# A helical minibinder against a DjlA domain protein

Our starting design is a 74-residue minibinder that lays two helices against the target, a co-chaperone DjlA N-terminal domain-containing protein from Myxococcia. All structures and binding effects here are predicted by a model, not measured in experiments.

Target: MDVANKLAVCKVVAQAILSDAEITDEERAFLDKLMERYQLDPAQRREVLRRNVGDDPAELVRGIDDPGARETTLRELARAVATDGVLAAAEEQLLARVADALGIPREKVEDLIADAVLES

Starting design: SLEELIEIEAGIRMYTAQFDALAAEFEPLRAKIKAHAKGLGPVTPEDDASYDAMLQELAWLGAQIAKLKHRRAQ

Structure prediction before any mutation:
Amino acid sequence: MDVANKLAVCKVVAQAILSDAEITDEERAFLDKLMERYQLDPAQRREVLRRNVGDDPAELVRGIDDPGARETTLRELARAVATDGVLAAAEEQLLARVADALGIPREKVEDLIADAVLES
Amino acid sequence: SLEELIEIEAGIRMYTAQFDALAAEFEPLRAKIKAHAKGLGPVTPEDDASYDAMLQELAWLGAQIAKLKHRRAQ
């Protein structure tokens, strides 16, 4: 997966975690591990952590064309949502919007959430 | 303190036991719902409600375990 796709994944995950709600230590650790796994340098990590309240989550992922990268994006987002321990309607709606933008069927979203919860 | 670490380990054991027991109950229900999606057998509204409730409880238990493991690592 190229750097542009890695940044897009991390940015959409950051949007889910760094909303107006107070970020937990567990959510921040999840994002830090993701950025470390993608070997992002300090400038790239700063870009991910920069909050852009005007950014549409669907637009953050629209440039991802590779089917494997699209599935990885949605899977990482589901894992980030599961880290919170609260499966709120707003988070499910965010996952559904991203899935639509990635061309992934909505029924697969529920299965990805279950996978993420069970592997926690 | 030593007392705090003992309480953390006990919490991890307790929540993990609850998670594992609930996951074992959840797995057959998940399999039933997946089989129904393929045209193999019925699913009731009660099954759907149980699925949602169990998944939310599993997510909560997983988060409690993660919080305690994070505290332990500090």

On the binder's first helix, Phe19 and Phe26 rest against target Leu118, Arg30 forms salt bridges with target Asp111 and Asp115, and Lys34 also pairs with Asp111. On the second, Leu55, Gln56 and Ala59 meet target Leu87, with Leu55 and Ala59 also covering Val117. Each mutant is built from the current lead, the best design so far, and compared with it.

## The second helix and its neighbors

We begin with I65R and H70V. Ile65 has no lasting contact, and His70 only grazes target Asp25 and Glu26. The mutant ranks better and becomes the current lead. Arg65 hydrogen-bonds to the backbone of target Ser120, while Val70 packs against Glu26. Arginine's long polar reach plausibly helps, though either substitution could be responsible.

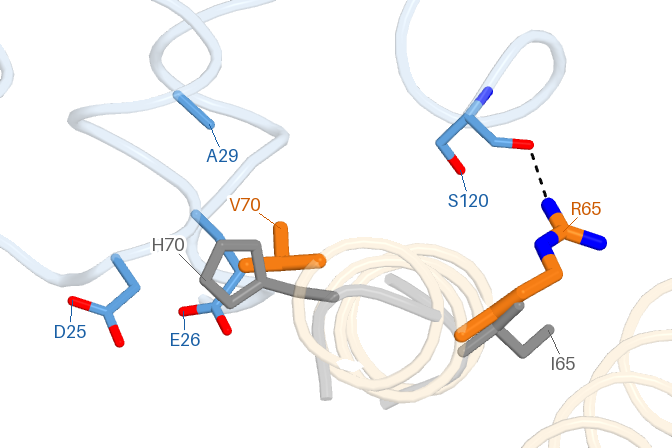
H70V and I65R near target Asp25, Glu26 and Ser120, with old side chains gray, new ones orange and target residues blue. The close-ups each come from a single predicted structure, whose polar contacts are dashed; some don't hold up in repeat predictions, and the text doesn't count them.

Next come R30A, A63V and V70K. Arg30 holds its salt bridges, bonds to the backbone of target Asp111 and lies against Ala114. Ala63 brushes the target around Asp84, and Val70 meets Glu26. By the model, this mutant is far less likely to bind. No reliable pose emerges, and losing arginine's charge is one reasonable suspect.

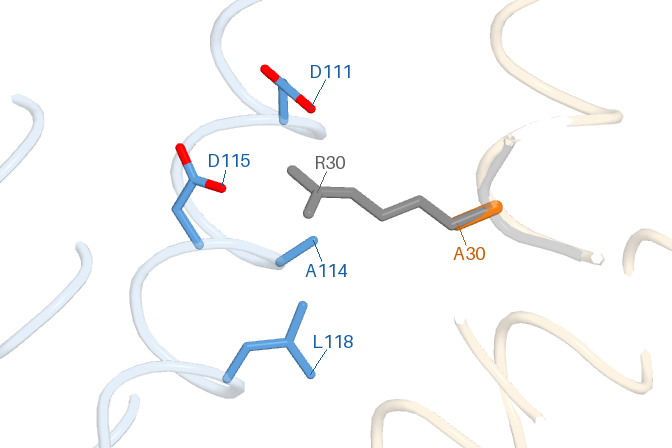
R30A, overlaid on the earlier pose, near target Asp111, Ala114 and Asp115.

R30L, L55F and L58F change that arginine and two leucines. Leu55 sits against target Leu87, Ala114 and Val117, while Leu58 skims Val117 and Leu118. The mutant ranks far worse and cannot be placed confidently. Leucine cannot form salt bridges, and the rings may crowd the interface.

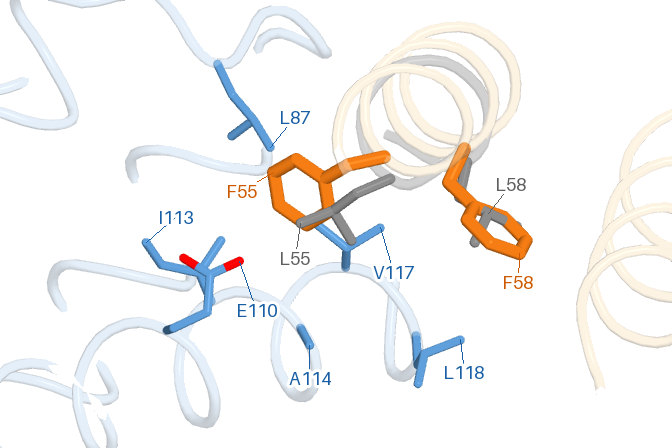
L55F and L58F, overlaid on the earlier pose, near target Leu87, Val117 and Leu118.

Now take R65I and K67R, where Arg65 bonds to target Ser120 and Lys67 lies against Glu26. The pair is expected to reduce affinity sharply. Arg67 adds a salt bridge to target Glu26 and a hydrogen bond to the Asp84 backbone, but Ile65 loses hold. This suggests that Arg65 matters, although Arg67 could carry its own cost.

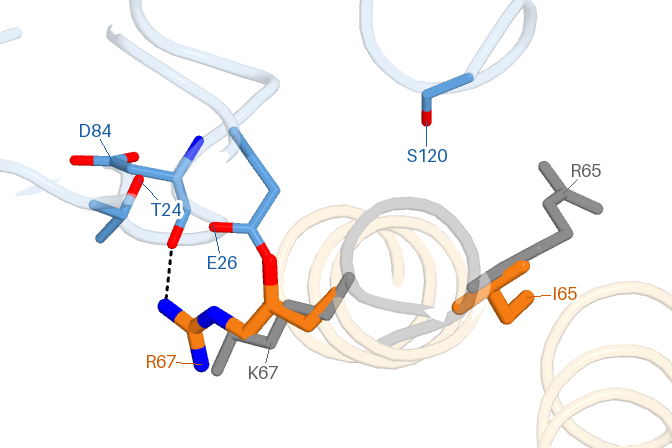
K67R and R65I near target Glu26, Asp84 and Ser120.

## Around the target's helix and its tip

F19Y, L58V and R65M alter the ring against target Leu118, the leucine skimming Val117 and Leu118, and the partner of Ser120. We get a much weaker predicted binder, with no dependable pose. Methionine cannot donate arginine's hydrogen bond, which may contribute.

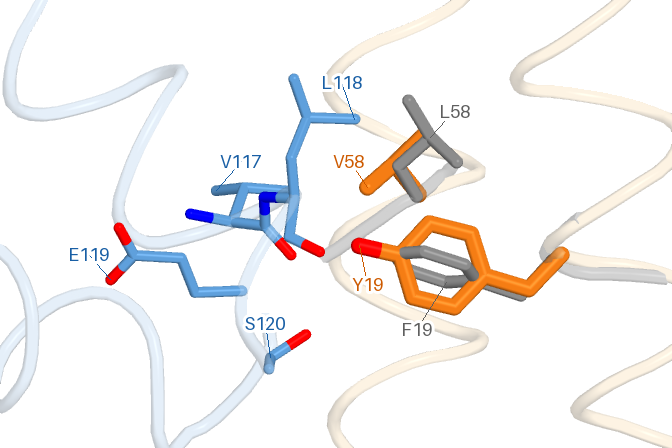
F19Y and L58V, overlaid on the earlier pose, near target Val117 and Leu118.

L55M and L58Y change just the two leucines facing target Val117. The mutant ranks far worse, and its placement is uncertain. Both replacements offer hydrophobic surface, so the patch may be selective about shape.

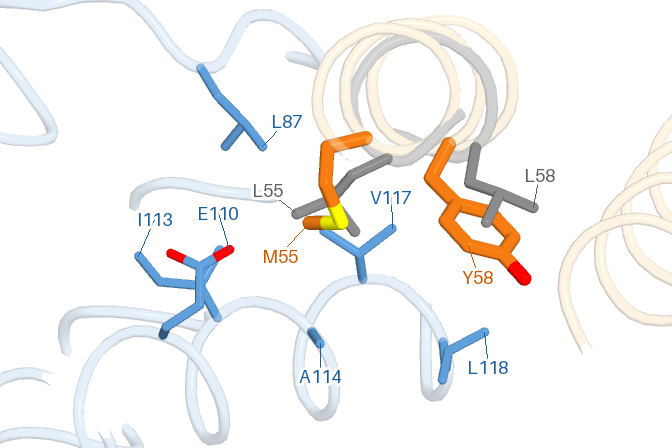
L55M and L58Y, overlaid on the earlier pose, near target Leu87, Val117 and Leu118.

Consider K34W, Y51F and R65K. Lys34 pairs with target Asp111, Tyr51 rests on Glu110, and Arg65 reaches Ser120. Binding becomes far less likely by the model, which finds no convincing arrangement. Tryptophan removes a complementary charge, but the two subtler substitutions may also matter.

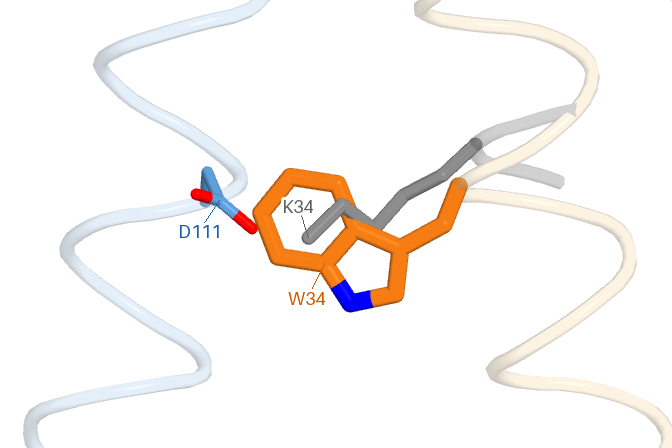
K34W, overlaid on the earlier pose, near target Asp111.

## The hydrophobic patch and its borders

In K34R, A59D and G62I, we change the lysine paired with target Asp111, the alanine against Gly85, Leu87 and Val117, and a glycine grazing Ser120. Predicted affinity falls steeply, and the pose is unresolved. Burying aspartate against nonpolar groups is probably costly, and isoleucine may not fit.

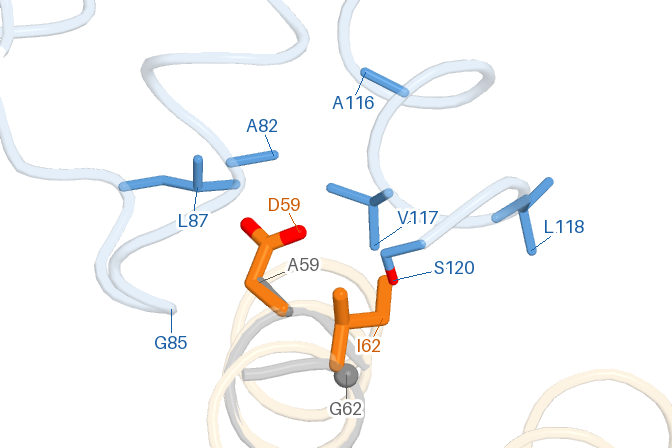
A59D and G62I, overlaid on the earlier pose, near target Leu87, Val117 and Ser120.

E27F, A59V and V70Y replace that same alanine, a glutamate skimming target Leu118, and the valine on Glu26. This mutant ranks far worse, without a trustworthy pose. Even valine may be too bulky at position 59, though the two new rings cloud that inference.

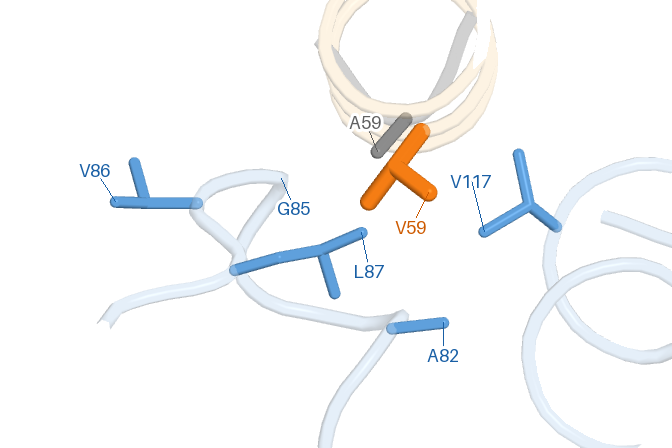
A59V, overlaid on the earlier pose, near target Gly85, Leu87 and Val117.

Then we try Y51H, L55A and A66V. Tyr51 covers target Glu110, Leu55 fills the hydrophobic patch, and Ala66 brushes Glu26. The result is expected to be a much weaker binder, and the model cannot settle its position. Alanine may leave a gap where leucine packed.

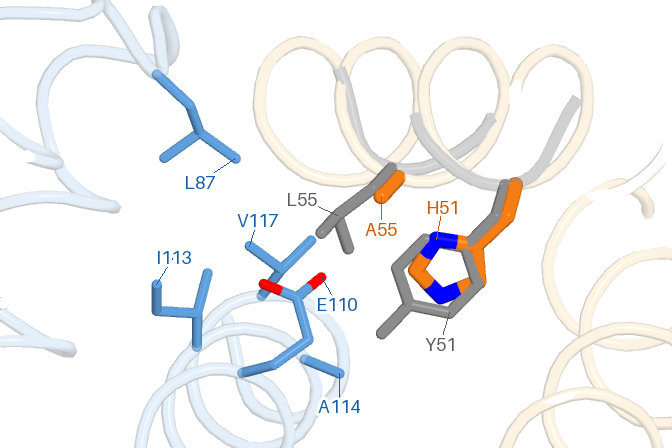
L55A and Y51H, overlaid on the earlier pose, near target Leu87, Glu110 and Val117.

## The acidic edge and the loop

With A49R, D52P and W60A, we start from an alanine with no stable contact, an aspartate near target Glu110, and a tryptophan grazing Gly85. The substitutions are expected to enhance affinity, and all enter the current lead. Arg49 and Pro52 make no lasting contact, and Ala60 still grazes Gly85. Binder Gln56 trades packing on target Leu87 for a hydrogen bond to the Gly85 backbone. Relieving repulsion between the two acids is a plausible contributor.

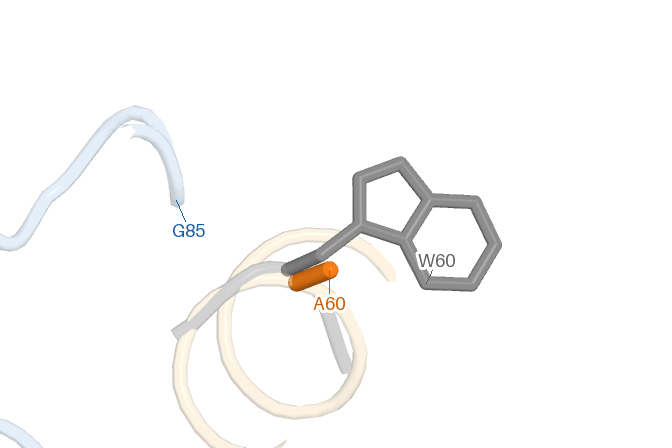
W60A beside target Gly85.

A37K, E57D and A66S involve two residues without persistent contacts and Ala66, which brushes target Glu26. The mutant ranks better and takes over as the current lead. Lys37 forms a salt bridge with target Glu110, while Asp57 and Ser66 add no contacts. The charge pair is the likeliest explanation, though it is not tested alone.

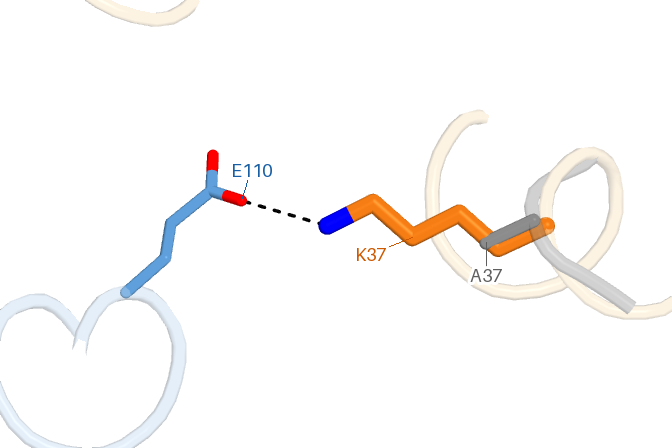
A37K beside target Glu110.

We turn to A59M, A60T and G62K. Ala59 nestles against target Gly85, Leu87 and Val117, Ala60 skims Gly85, and Gly62 skims Ser120. The mutant ranks far worse. Met59 extends to target Ala82 and Val86, Thr60 bonds to the Gly85 backbone, and Lys62 to that of Ala116, Val117 and Glu119. However, binder Phe19 shifts from target Leu118 to Val117, Leu55 leaves Leu87, and Arg65 releases Ser120. The larger side chains seem to displace existing contacts.

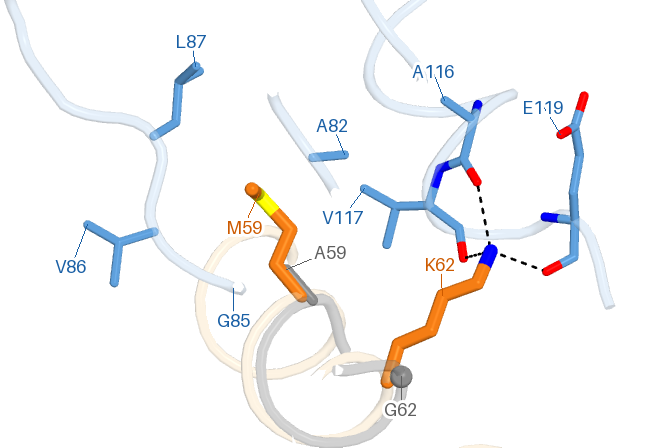
A59M and G62K near target Gly85, Leu87, Val117 and Glu119.

E27D and A60V change residues that lightly touch target Leu118 and Gly85, respectively. The ranking is essentially unchanged, so the current lead stays. Both contacts remain slight, and binder Gln56 regains packing on target Leu87. These peripheral positions appear to tolerate modest changes.

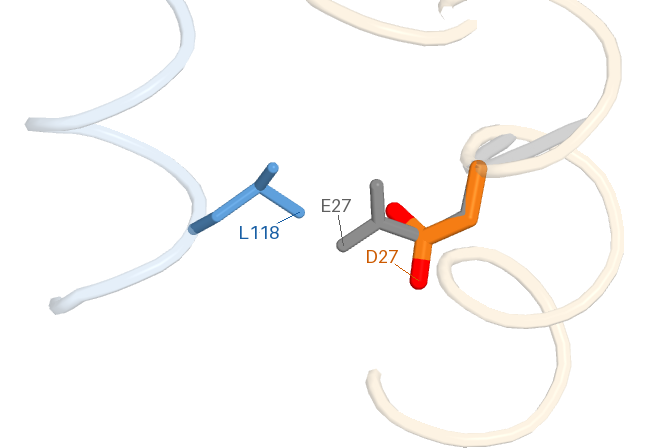
E27D beside target Leu118.

## The face around target Leu118

F19L, L55V and L58F alter the ring on target Leu118, the leucine spanning Leu87, Ala114 and Val117, and its lightly touching neighbor. The model considers binding far less likely and offers no firm pose. Shrinking two side chains while enlarging another may spoil the fit.

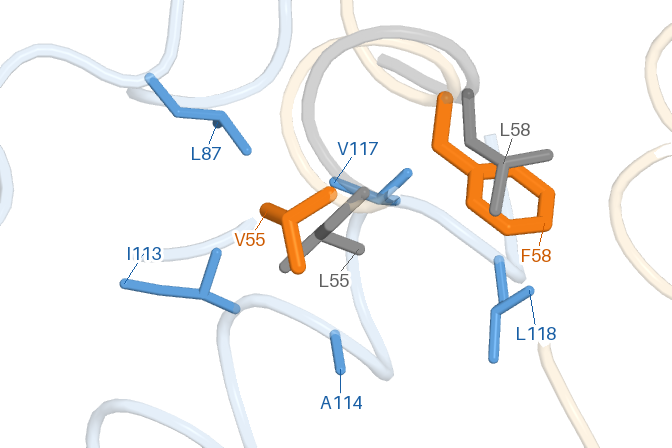
L55V and L58F, overlaid on the earlier pose, near target Leu87, Val117 and Leu118.

F19Y and R65N revisit the partners of target Leu118 and Ser120. This is expected to be a weaker binder. Tyr19 hydrogen-bonds to the backbone of target Val117 and Leu118 instead of packing, and binder Arg30 now touches Leu118. Asn65 makes no lasting contact, perhaps because it is too short.

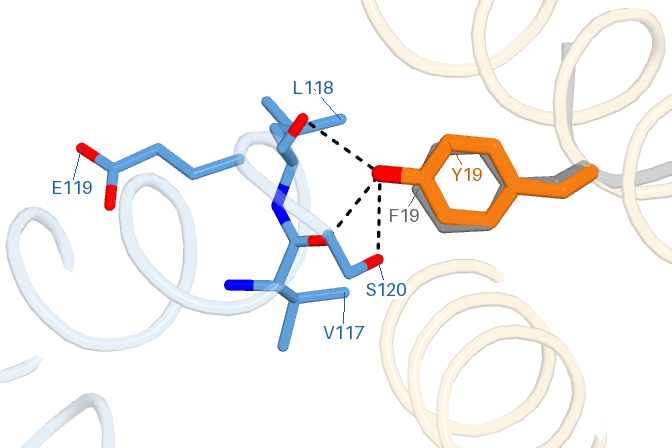
F19Y near target Val117 and Leu118.

E27K, R30M and G62H replace the glutamate grazing target Leu118, the arginine bridging Asp111 and Asp115, and the glycine near Ser120. The mutant ranks far worse. Lys27 and Met30 pack against target Leu118, His62 bonds to Ser120, and binder Lys37 gains Asp111. But Arg30's salt bridges vanish, and binder Phe19, Lys34 and Ala59 lose target Leu118, Asp111 and Val117, respectively. The new contacts apparently cannot compensate.

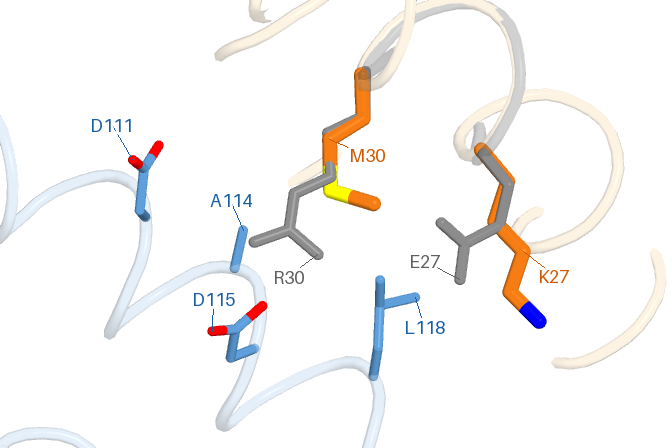
R30M and E27K near target Asp111, Asp115 and Leu118.

## What this target wants

The best design carries A37K, A49R, D52P, E57D, W60A, I65R, A66S and H70V. It ranks far better than the start, with a confidently predicted interface.

Final design: SLEELIEIEAGIRMYTAQFDALAAEFEPLRAKIKAHKKGLGPVTPEDDRSYPAMLQDLAALGAQRSKLKVRRAQ

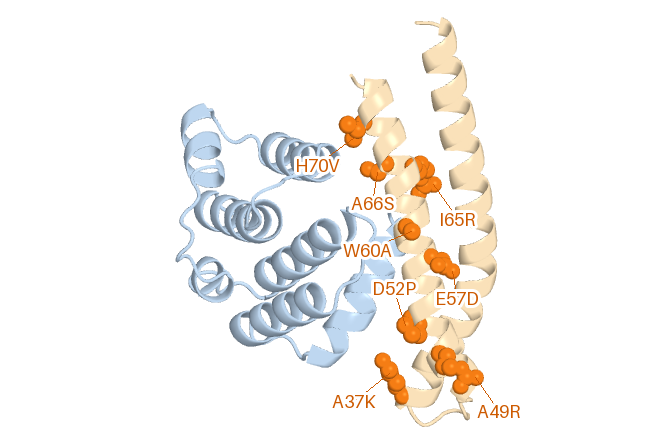
The final complex, with the target pale blue, the binder pale orange and side chains that differ from the start as orange spheres.

Because substitutions came in groups, each positional preference is an inference. The predictions favor positive binder residues facing the target's acids: Arg30 for Asp111 and Asp115, Lys34 for Asp111, and Lys37 for Glu110, beside binder Tyr51.

They also favor closely fitted nonpolar side chains, with binder Phe19 and Phe26 on target Leu118, and Leu55 and a small Ala59 against Leu87 and Val117. Binder Gln56 and Arg65 supply hydrogen bonds to exposed target backbone, while Lys67 and Val70 rest on target Glu26.

The predictions argue against removing Arg30 or Arg65, reshaping Leu55 or Leu58, enlarging Ala59 or Gly62, and placing an acid near target Glu110. Above all, they favor adding contacts that leave the existing fit intact.